Scientist: How does a nanobody grip a largely helical surface where aromatic rings and methionines lie among charged and polar side chains? The target is a LuxR family transcriptional regulator from Pandoraea.

Target sequence: MEWGRQYARLVEMLDIAARETKSPAIQRSPFVDSRGNVQMDEITKFPIFGFNGKVLGIVTYRHDITRTIPPVRVYQIHRYFHPIAEAIKRSLVFFGADTDFLFLPTEAQIYVFLLRSERYSNKEIARFMGISDRTVECHCATLRNKIVDGDLAHVIHILKRKMSCDENSIQS

Starting nanobody: QVQLVESGGGLVQVGGSLRLSCVVSGSVPLYLPMGWYRQAPGKRREMVADIFIDGFTIYAGSVKGRFTISRDNAKKTSYLQMNNVKPEDTGVYYCRLGGVRDYWGQGTQVTVSS

Predicted structure:
């Protein structure tokens, strides 16, 4: 897969950057594995110094940050690697929301759903998507018809619990 | 029918600047991600930069801090501003719309000379 080589090259370039600057080098990048699973990685490389101040080595942290980025970006990185229908299915599974959809939403509808989960107004969603407020309202109505019990708010709640939006639940 | 046309390529001196443009024609959702890839002679095509619907950007490590991607959705155009170019930036630059399997331009040559 071409992306695997580009990702490896990115990791290599970060190693060089950390060595040359003698300071941490950080980069975020989408990653897709051989099974098609998609995530957003944050790659951090820290130089380790010897007694003389020369770089002896590099420590690498690779951290899956997919649950800390906006839901719309999660869909977009899936869409980056997969056809529309597959990207929608994989994203809904990732959000834990797949069983709450009776029918697969269209790409326009999943964008409306995800932007609503990020608390954008219909007017803001229309501007982001380059469509009318009326069209956004129509998509919302259709979404409700595709969701169990028409309960869009509940499905958004499920999605928000899956993302790392509540630090208090981590502590309890 | 969706078509992507790159422009702005050419010869540029080491340390110089160049701005690439990619115009999208046809009926296409404006919310798709846009990006730039490049291919040097004898090398594989590599990602240079991507920009998402919300303005979030991703850069290859080799261009971070030197290149800037932007988009103008009203004009259906993405831009790649290339500053402080290096010989290793030489190659064919391809515009992309959507995922890696969606829409690609035919490419524009950028040649960095000393």
């Amino acid at each position: 897969m071409e992306w695997g080589r580009q990702y490896a090259r990115l990791v290599e370039m970060l190693d060089i950057a950390a060595r040359e600057t003698k300071s941490p080098a950080i980069q975020r990048s989408p990653f897709v594995d051989s099974r098609g699973n998609v995530q957003m990685d944050e790659i951090t490389k820290f130089p380790i110094f010897g007694f003389n101040g020369k770089v002896l080595g590099i420590v690498t942290y690779r951290h899956d940050i997919t649950r800390t980025i906006p839901p719309v970006r999660v869909y977009q990185i899936h869409r980056y690697f997969h056809p529309i229908a597959e990207a929608i299915k994989r994203s809904l599974v990732f959000f834990g929301a797949d069983t709450d959809f009776l029918f697969l939403p269209t790409e326009a509808q999943i964008y409306v759903f995800l932007l609503r989960s990020e608390r954008y107004s219909n007017k803001e969603i229309a501007r982001f998507m380059g469509i009318s407020d009326r069209t956004v309202e129509c998509h919302c109505a259709t979404l409700r018809n595709k969701i169990v019990d028409g309960d869009l708010a509940h499905v958004i709640h499920i999605l928000k619990r899956k993302m790392s939006c509540d630090e208090n639940s981590i502590q309890s | 029918q969706v078509q992507l046309v790159e422009s702005g390529g050419g010869l540029v001196q080491v340390g110089g600047s160049l701005r690439l443009s990619c115009v999208v024609s046809g009926s296409v959702p404006l919310y798709l991600p846009m990006g730039w890839y490049r291919q040097a002679p004898g090398k594989r095509r590599e990602m240079v930069a991507d920009i998402f619907i919300d303005g979030f950007t991703i850069y290859a490590g080799s261009v971070k801090g030197r290149f800037t991607i932007s988009r103008d959705n009203a004009k259906k155009t993405s831009y790649l501003q290339m500053n402080n170019v290096k010989p290793e930036d030489t190659g064919v630059y391809y515009c992309r719309l959507g995922g890696v399997r969606d829409y690609w331009g035919q490419g524009t040559q950028v040649t960095v000379s000393s």

Colleague: It has to cover nonpolar patches while leaving polar groups a partner or access to water. The structures and binding changes here are all computed predictions, not measurements. Each candidate is compared with the baseline, the best design so far.

Scientist: I'm curious whether F56W, in CDR2, leaves the target bound more firmly.

Colleague: Yes, more firmly in the prediction, so it becomes the baseline. Phe56 rests against the target's Met40 and Arg73, and tryptophan keeps both while reaching Ile77. The larger ring may fill this patch better, although the binder's Phe52 gives up its own contact with Ile77.

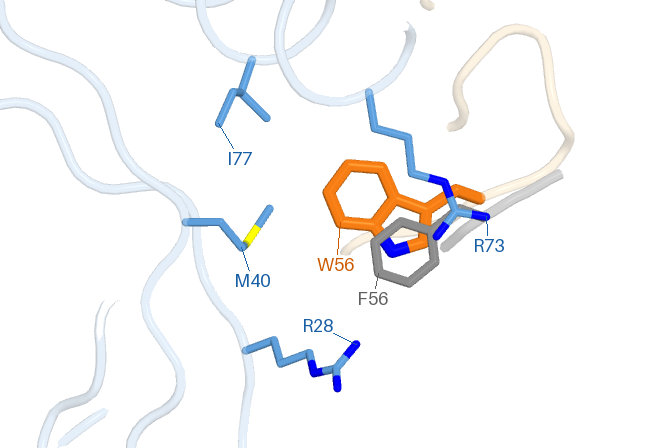
F56W, with the old side chain in gray, the new one in orange, and target Arg28, Met40, Arg73 and Ile77 in blue. Here and below, any dashes link polar atoms that lie close in one sampled model; some don't hold up in repeat predictions, and the text doesn't count them.

Scientist: Would F52W, in the same loop, bind better or worse than the baseline?

Colleague: Worse, by prediction, so Phe52 stays. Phenylalanine lies against the target's Gln76, whereas the tryptophan candidate cannot be placed reliably. The ring may be too bulky, but there is no dependable structure to show it.

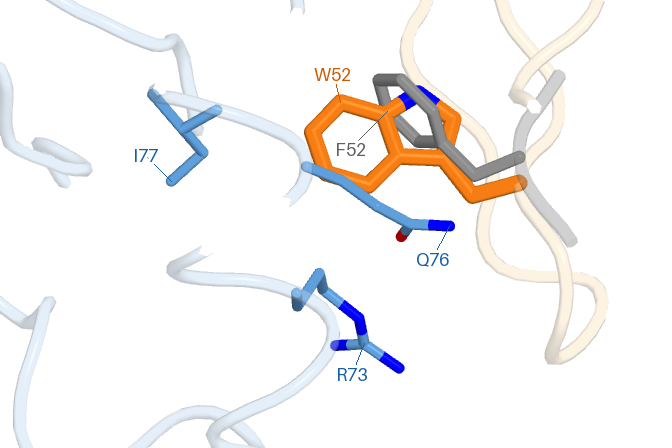
F52W beside target Arg73, Gln76 and Ile77.

Scientist: Does R96Y, in CDR3, make the binder less effective?

Colleague: Yes, predicted binding weakens, and Arg96 is retained. The arginine leans on the target's Tyr80. With tyrosine, the arrangement of the complex is uncertain, so the contacts cannot explain the loss.

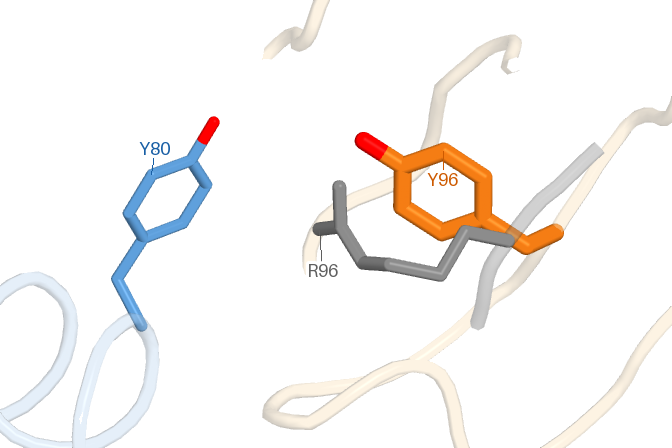
R96Y beside target Tyr80.

Scientist: Would you keep or drop I58M, in CDR2?

Colleague: Keep it; predicted binding improves greatly. Isoleucine touches the target's Pro30, while methionine also reaches Trp3 and Tyr80. A longer, flexible chain with a polarizable sulfur suits aromatic neighbours, which plausibly explains the gain. The baseline now carries F56W and I58M.

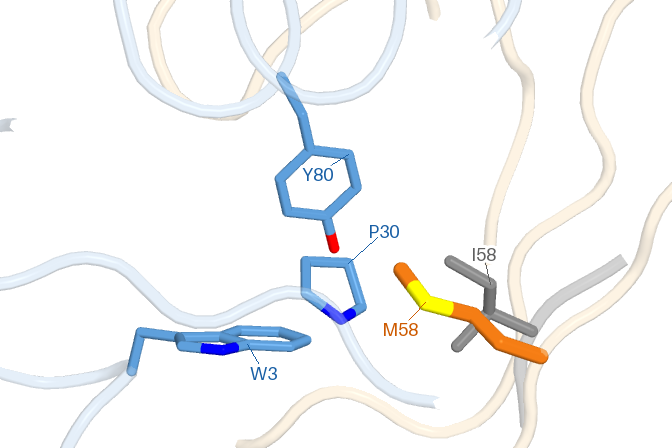
I58M with target Trp3, Pro30 and Tyr80.

Scientist: Is it a worse binder after G99S, in CDR3?

Colleague: Yes, it is predicted to bind far worse, so glycine stays. Gly99 only grazes the target's Arg79 and Tyr80; serine hydrogen-bonds to the former and presses against the latter. Meanwhile, the binder's Met58 loses target Tyr80, and its Met47 loses target Gln6. The local gains may come at the expense of the wider fit.

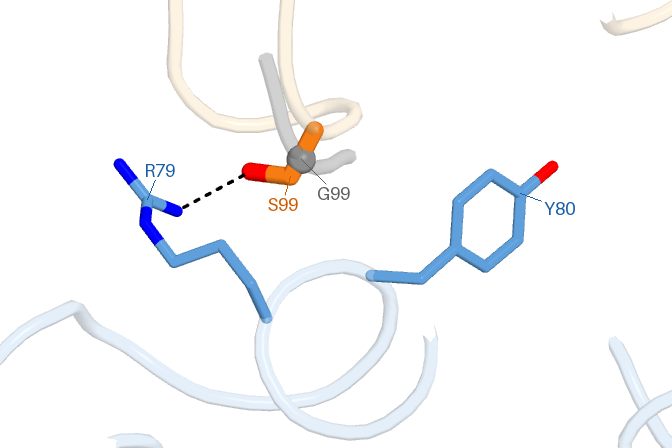
G99S near target Arg79 and Tyr80.

Scientist: Does D50Y, in CDR2, give a firmer hold than the baseline has?

Colleague: No, the modelled hold is much weaker, and this candidate is dropped. Asp50 both touches the target's Tyr80 and hydrogen-bonds to it. Tyrosine keeps only the packing, and the binder's Arg96 also loses its hydrogen bond to Tyr80. Depriving that target residue of polar partners may be the cost.

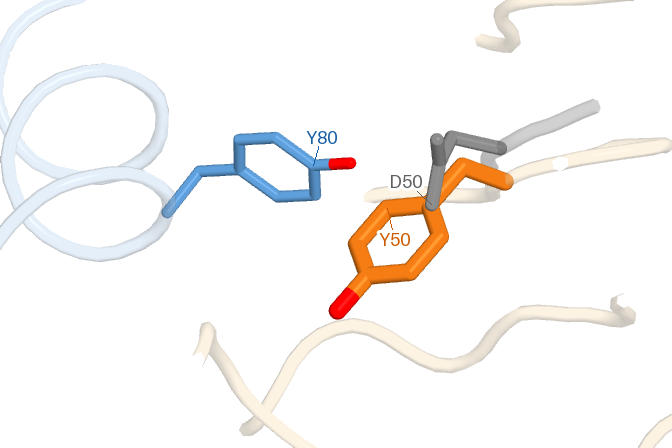
D50Y beside target Tyr80.

Scientist: Would D50Y together with I53F in CDR2 and G98R in CDR3 bind better or worse?

Colleague: Better than the baseline, in the prediction, and all three are carried forward. Tyr50 again meets the target's Tyr80 without the hydrogen bond. Phe53 keeps isoleucine's contacts with target Tyr111 and Phe128 but lets go of Gln76. Where Gly98 has no steady partner, Arg98 lies along target Arg79 and Tyr80 and hydrogen-bonds to their backbone and that of His82, despite Arg79's like charge.

The whole binder also shifts, bringing its Tyr31 onto target Ala108 and its Pro33 onto target Arg79. Since D50Y alone does harm, the other replacements appear to compensate, but their shares cannot be separated.

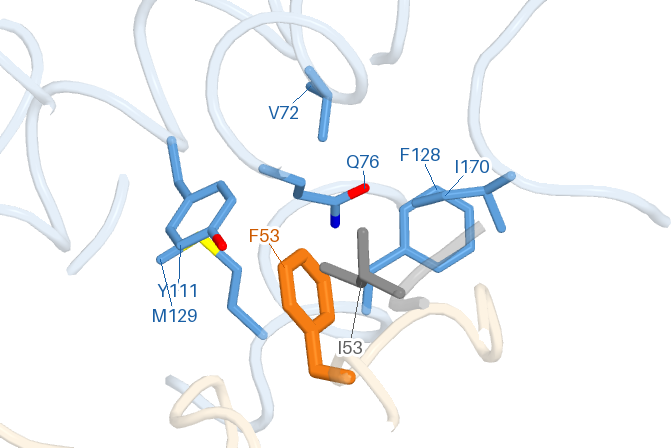
I53F with target Val72, Gln76, Tyr111, Phe128, Met129 and Ile170.

Scientist: On this baseline, does G99S render the binder less effective?

Colleague: No, it is predicted to be about equally effective, and the baseline stands. Glycine and serine both just brush the target's Arg79 and Ile84. The shifted pose may leave room for a replacement that is costly in the earlier one.

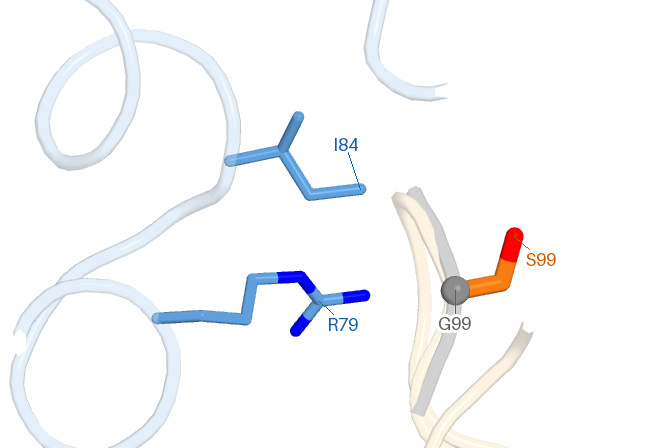
G99S near target Arg79 and Ile84.

Scientist: Would you keep a candidate combining L32N, in CDR1, with W56F and G99S?

Colleague: Drop it; computed binding suffers. Leu32 skims the target's Arg79 and Glu107, and asparagine skims only Glu107. Returning to Phe56 keeps target Met40 and Arg73 and adds Arg28, but sacrifices Gln76 and Ile77. Ser99 gains a backbone hydrogen bond with target Arg79, while the binder's Tyr31 leaves target Glu107 and Ala108. The result fits the earlier preference for Trp56, though no single replacement can be blamed.

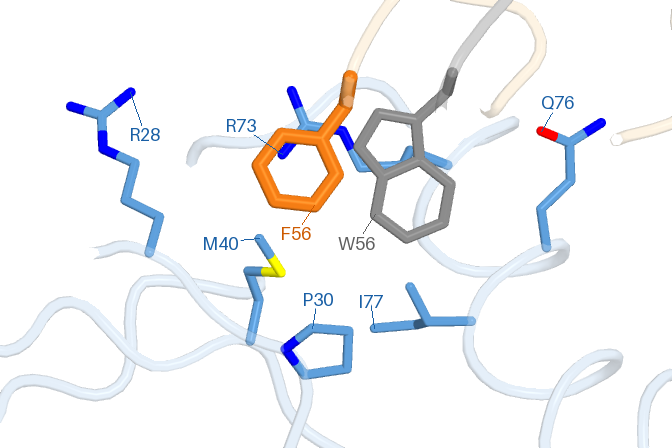
W56F among target Arg28, Pro30, Met40, Arg73, Gln76 and Ile77.

Scientist: Is the binder worse than the baseline after F52Y?

Colleague: Yes, far worse in the prediction, so Phe52 remains. Phenylalanine now contacts the target's Gln76 and Arg79, and tyrosine keeps only Gln76. Arg79 also loses its packing with the binder's Pro33 and a backbone hydrogen bond with the binder's Arg98. Taken with F52W, this suggests little tolerance for extra size or polarity here.

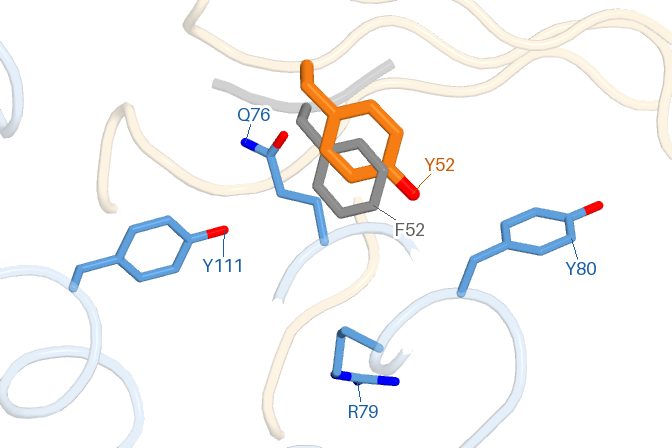
F52Y with target Gln76, Arg79, Tyr80 and Tyr111.

Scientist: I wonder whether G99A leaves the target more firmly bound.

Colleague: No, about as firmly, as modelled, so nothing changes. Like glycine, alanine makes only glancing contact with the target's Arg79 and Ile84. Its methyl group seems to find little to cover.

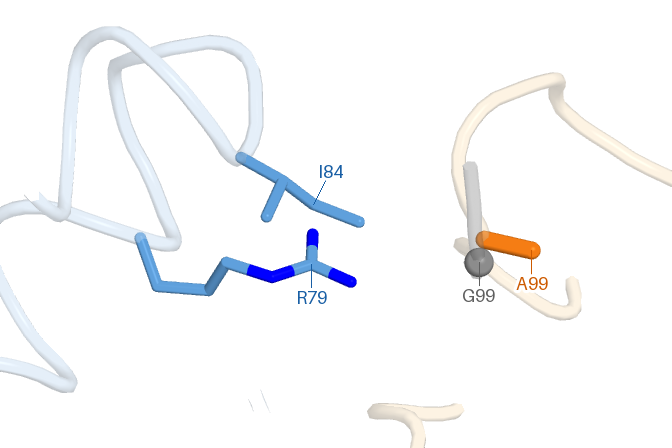
G99A near target Arg79 and Ile84.

Scientist: Would Y31D, in CDR1, bind better or worse?

Colleague: It is expected to bind far worse, and Tyr31 stays. The tyrosine spreads across the target's Glu107, Ala108, Tyr111 and Met129, while the aspartate candidate has no trustworthy placement. Removing a broad ring and putting a negative charge near Glu107 could both hurt.

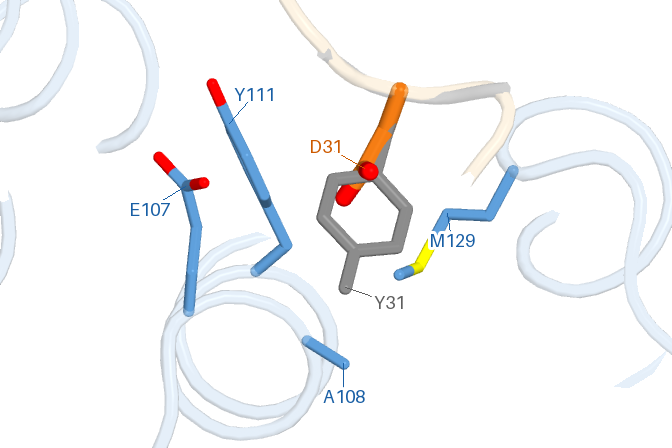
Y31D laid onto the earlier design's pose, with target Glu107, Ala108, Tyr111 and Met129.

Scientist: Does T57A, in CDR2, make binding less effective?

Colleague: No, more effective by prediction, and it joins the baseline. Neither threonine nor alanine touches the target consistently. Elsewhere, the binder's Phe53 gains target Ile170, and its Met47 loses a backbone hydrogen bond to target Glu2. The loop may settle differently, but the contacts don't establish a cause.

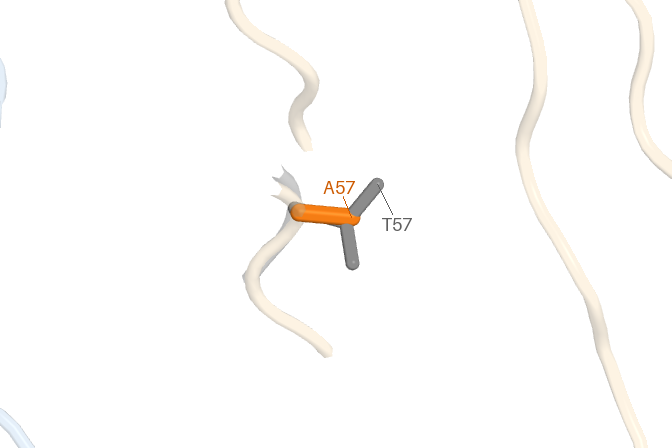
T57A, with no target residue close enough to be drawn.

Scientist: Would you keep or drop L30I, in CDR1?

Colleague: Either way; predicted binding hardly shifts, so the baseline keeps Leu30. Leucine sits at the fringe of the target's Met129 and Gly130, and isoleucine settles against them. That closer contact brings no evident benefit.

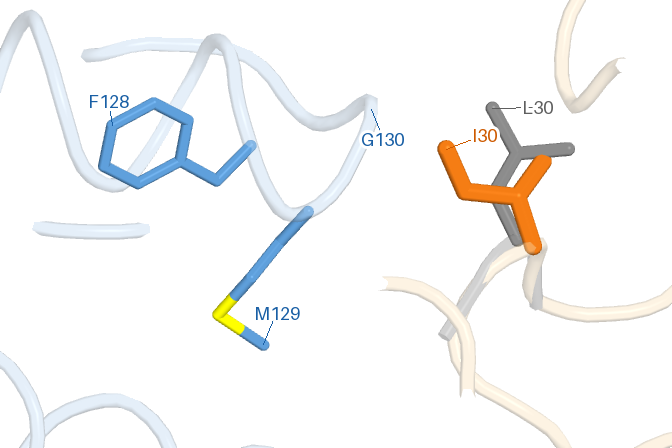
L30I near target Phe128, Met129 and Gly130.

Scientist: Is it a worse binder with F53E, R98D and G99Y together?

Colleague: Yes, computed binding is much worse, and none is adopted. In the baseline, Phe53 covers the target's Tyr111, Phe128 and Ile170, Arg98 bonds to the target's backbone, and Gly99 makes little contact. This candidate yields no reliable complex. A carboxylate on a nonpolar patch, shorter reach at 98 or crowding at 99 might each contribute.

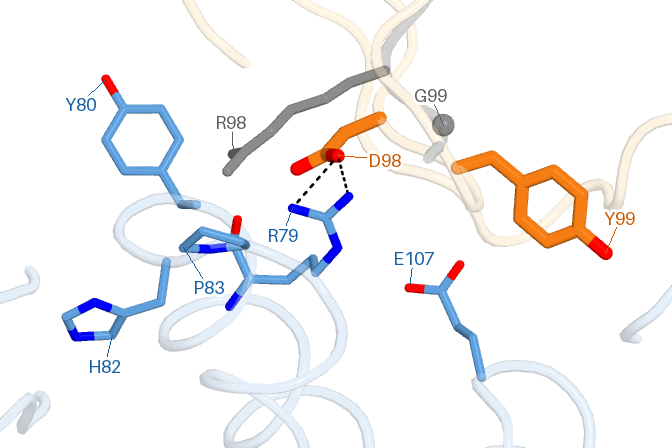
R98D and G99Y with target Arg79, Tyr80, His82, Pro83 and Glu107.

Scientist: Does R98E alone leave the target bound more firmly?

Colleague: No, just about as firmly in the prediction, so Arg98 stays. Arginine hydrogen-bonds to the backbone of target Arg79, Tyr80 and His82, but sits near Arg79's positive charge. Glutamate keeps a backbone hydrogen bond with Arg79 and exchanges the rest for a salt bridge to it. The gains and losses may roughly cancel.

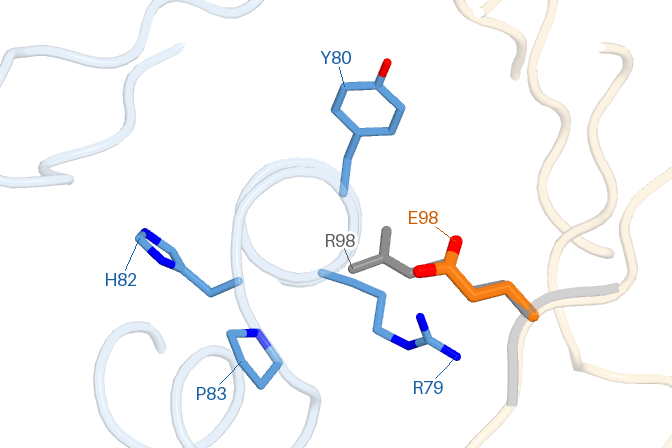
R98E with target Arg79, Tyr80, His82 and Pro83.

Scientist: Which design comes out best overall?

Colleague: The one carrying D50Y, I53F, F56W, T57A, I58M and G98R. It is predicted to bind far better than the start, with a confidently modelled interface.

Its sequence: QVQLVESGGGLVQVGGSLRLSCVVSGSVPLYLPMGWYRQAPGKRREMVAYIFFDGWAMYAGSVKGRFTISRDNAKKTSYLQMNNVKPEDTGVYYCRLRGVRDYWGQGTQVTVSS

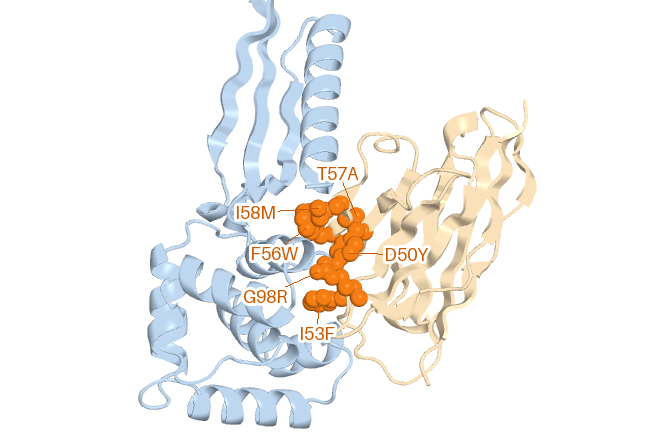
The final complex, with the target in pale blue, the binder in pale orange and the side chains that differ from the start as orange spheres.

Scientist: So what does this target want from a binder?

Colleague: The predictions favor broad aromatic and nonpolar packing, mostly from CDR2. That means a large ring at binder position 56, over the target's Met40, Arg73 and Ile77, and a flexible methionine at 58, reaching target Trp3, Pro30 and Tyr80. They favor phenylalanine at 52, against target Gln76 and Arg79, and tyrosine at 31, across the target patch around Tyr111 and Met129.

The binder's Tyr50, Phe53 and Arg98 are supported as a set, with the rings meeting target aromatics. Position 98 accepts either arginine or glutamate, both of which engage target Arg79. The binder's Asp54 forms a salt bridge with target Arg73, though no candidate tests its importance. Alanine is preferred to threonine at 57, apparently indirectly.

The predictions argue against tryptophan or tyrosine at 52, aspartate at 31, tyrosine at 96, D50Y on its own, and F53E, R98D and G99Y in combination. At 99 they support keeping glycine, since small replacements are neutral at best, and serine is costly in the earlier pose even though it adds a hydrogen bond.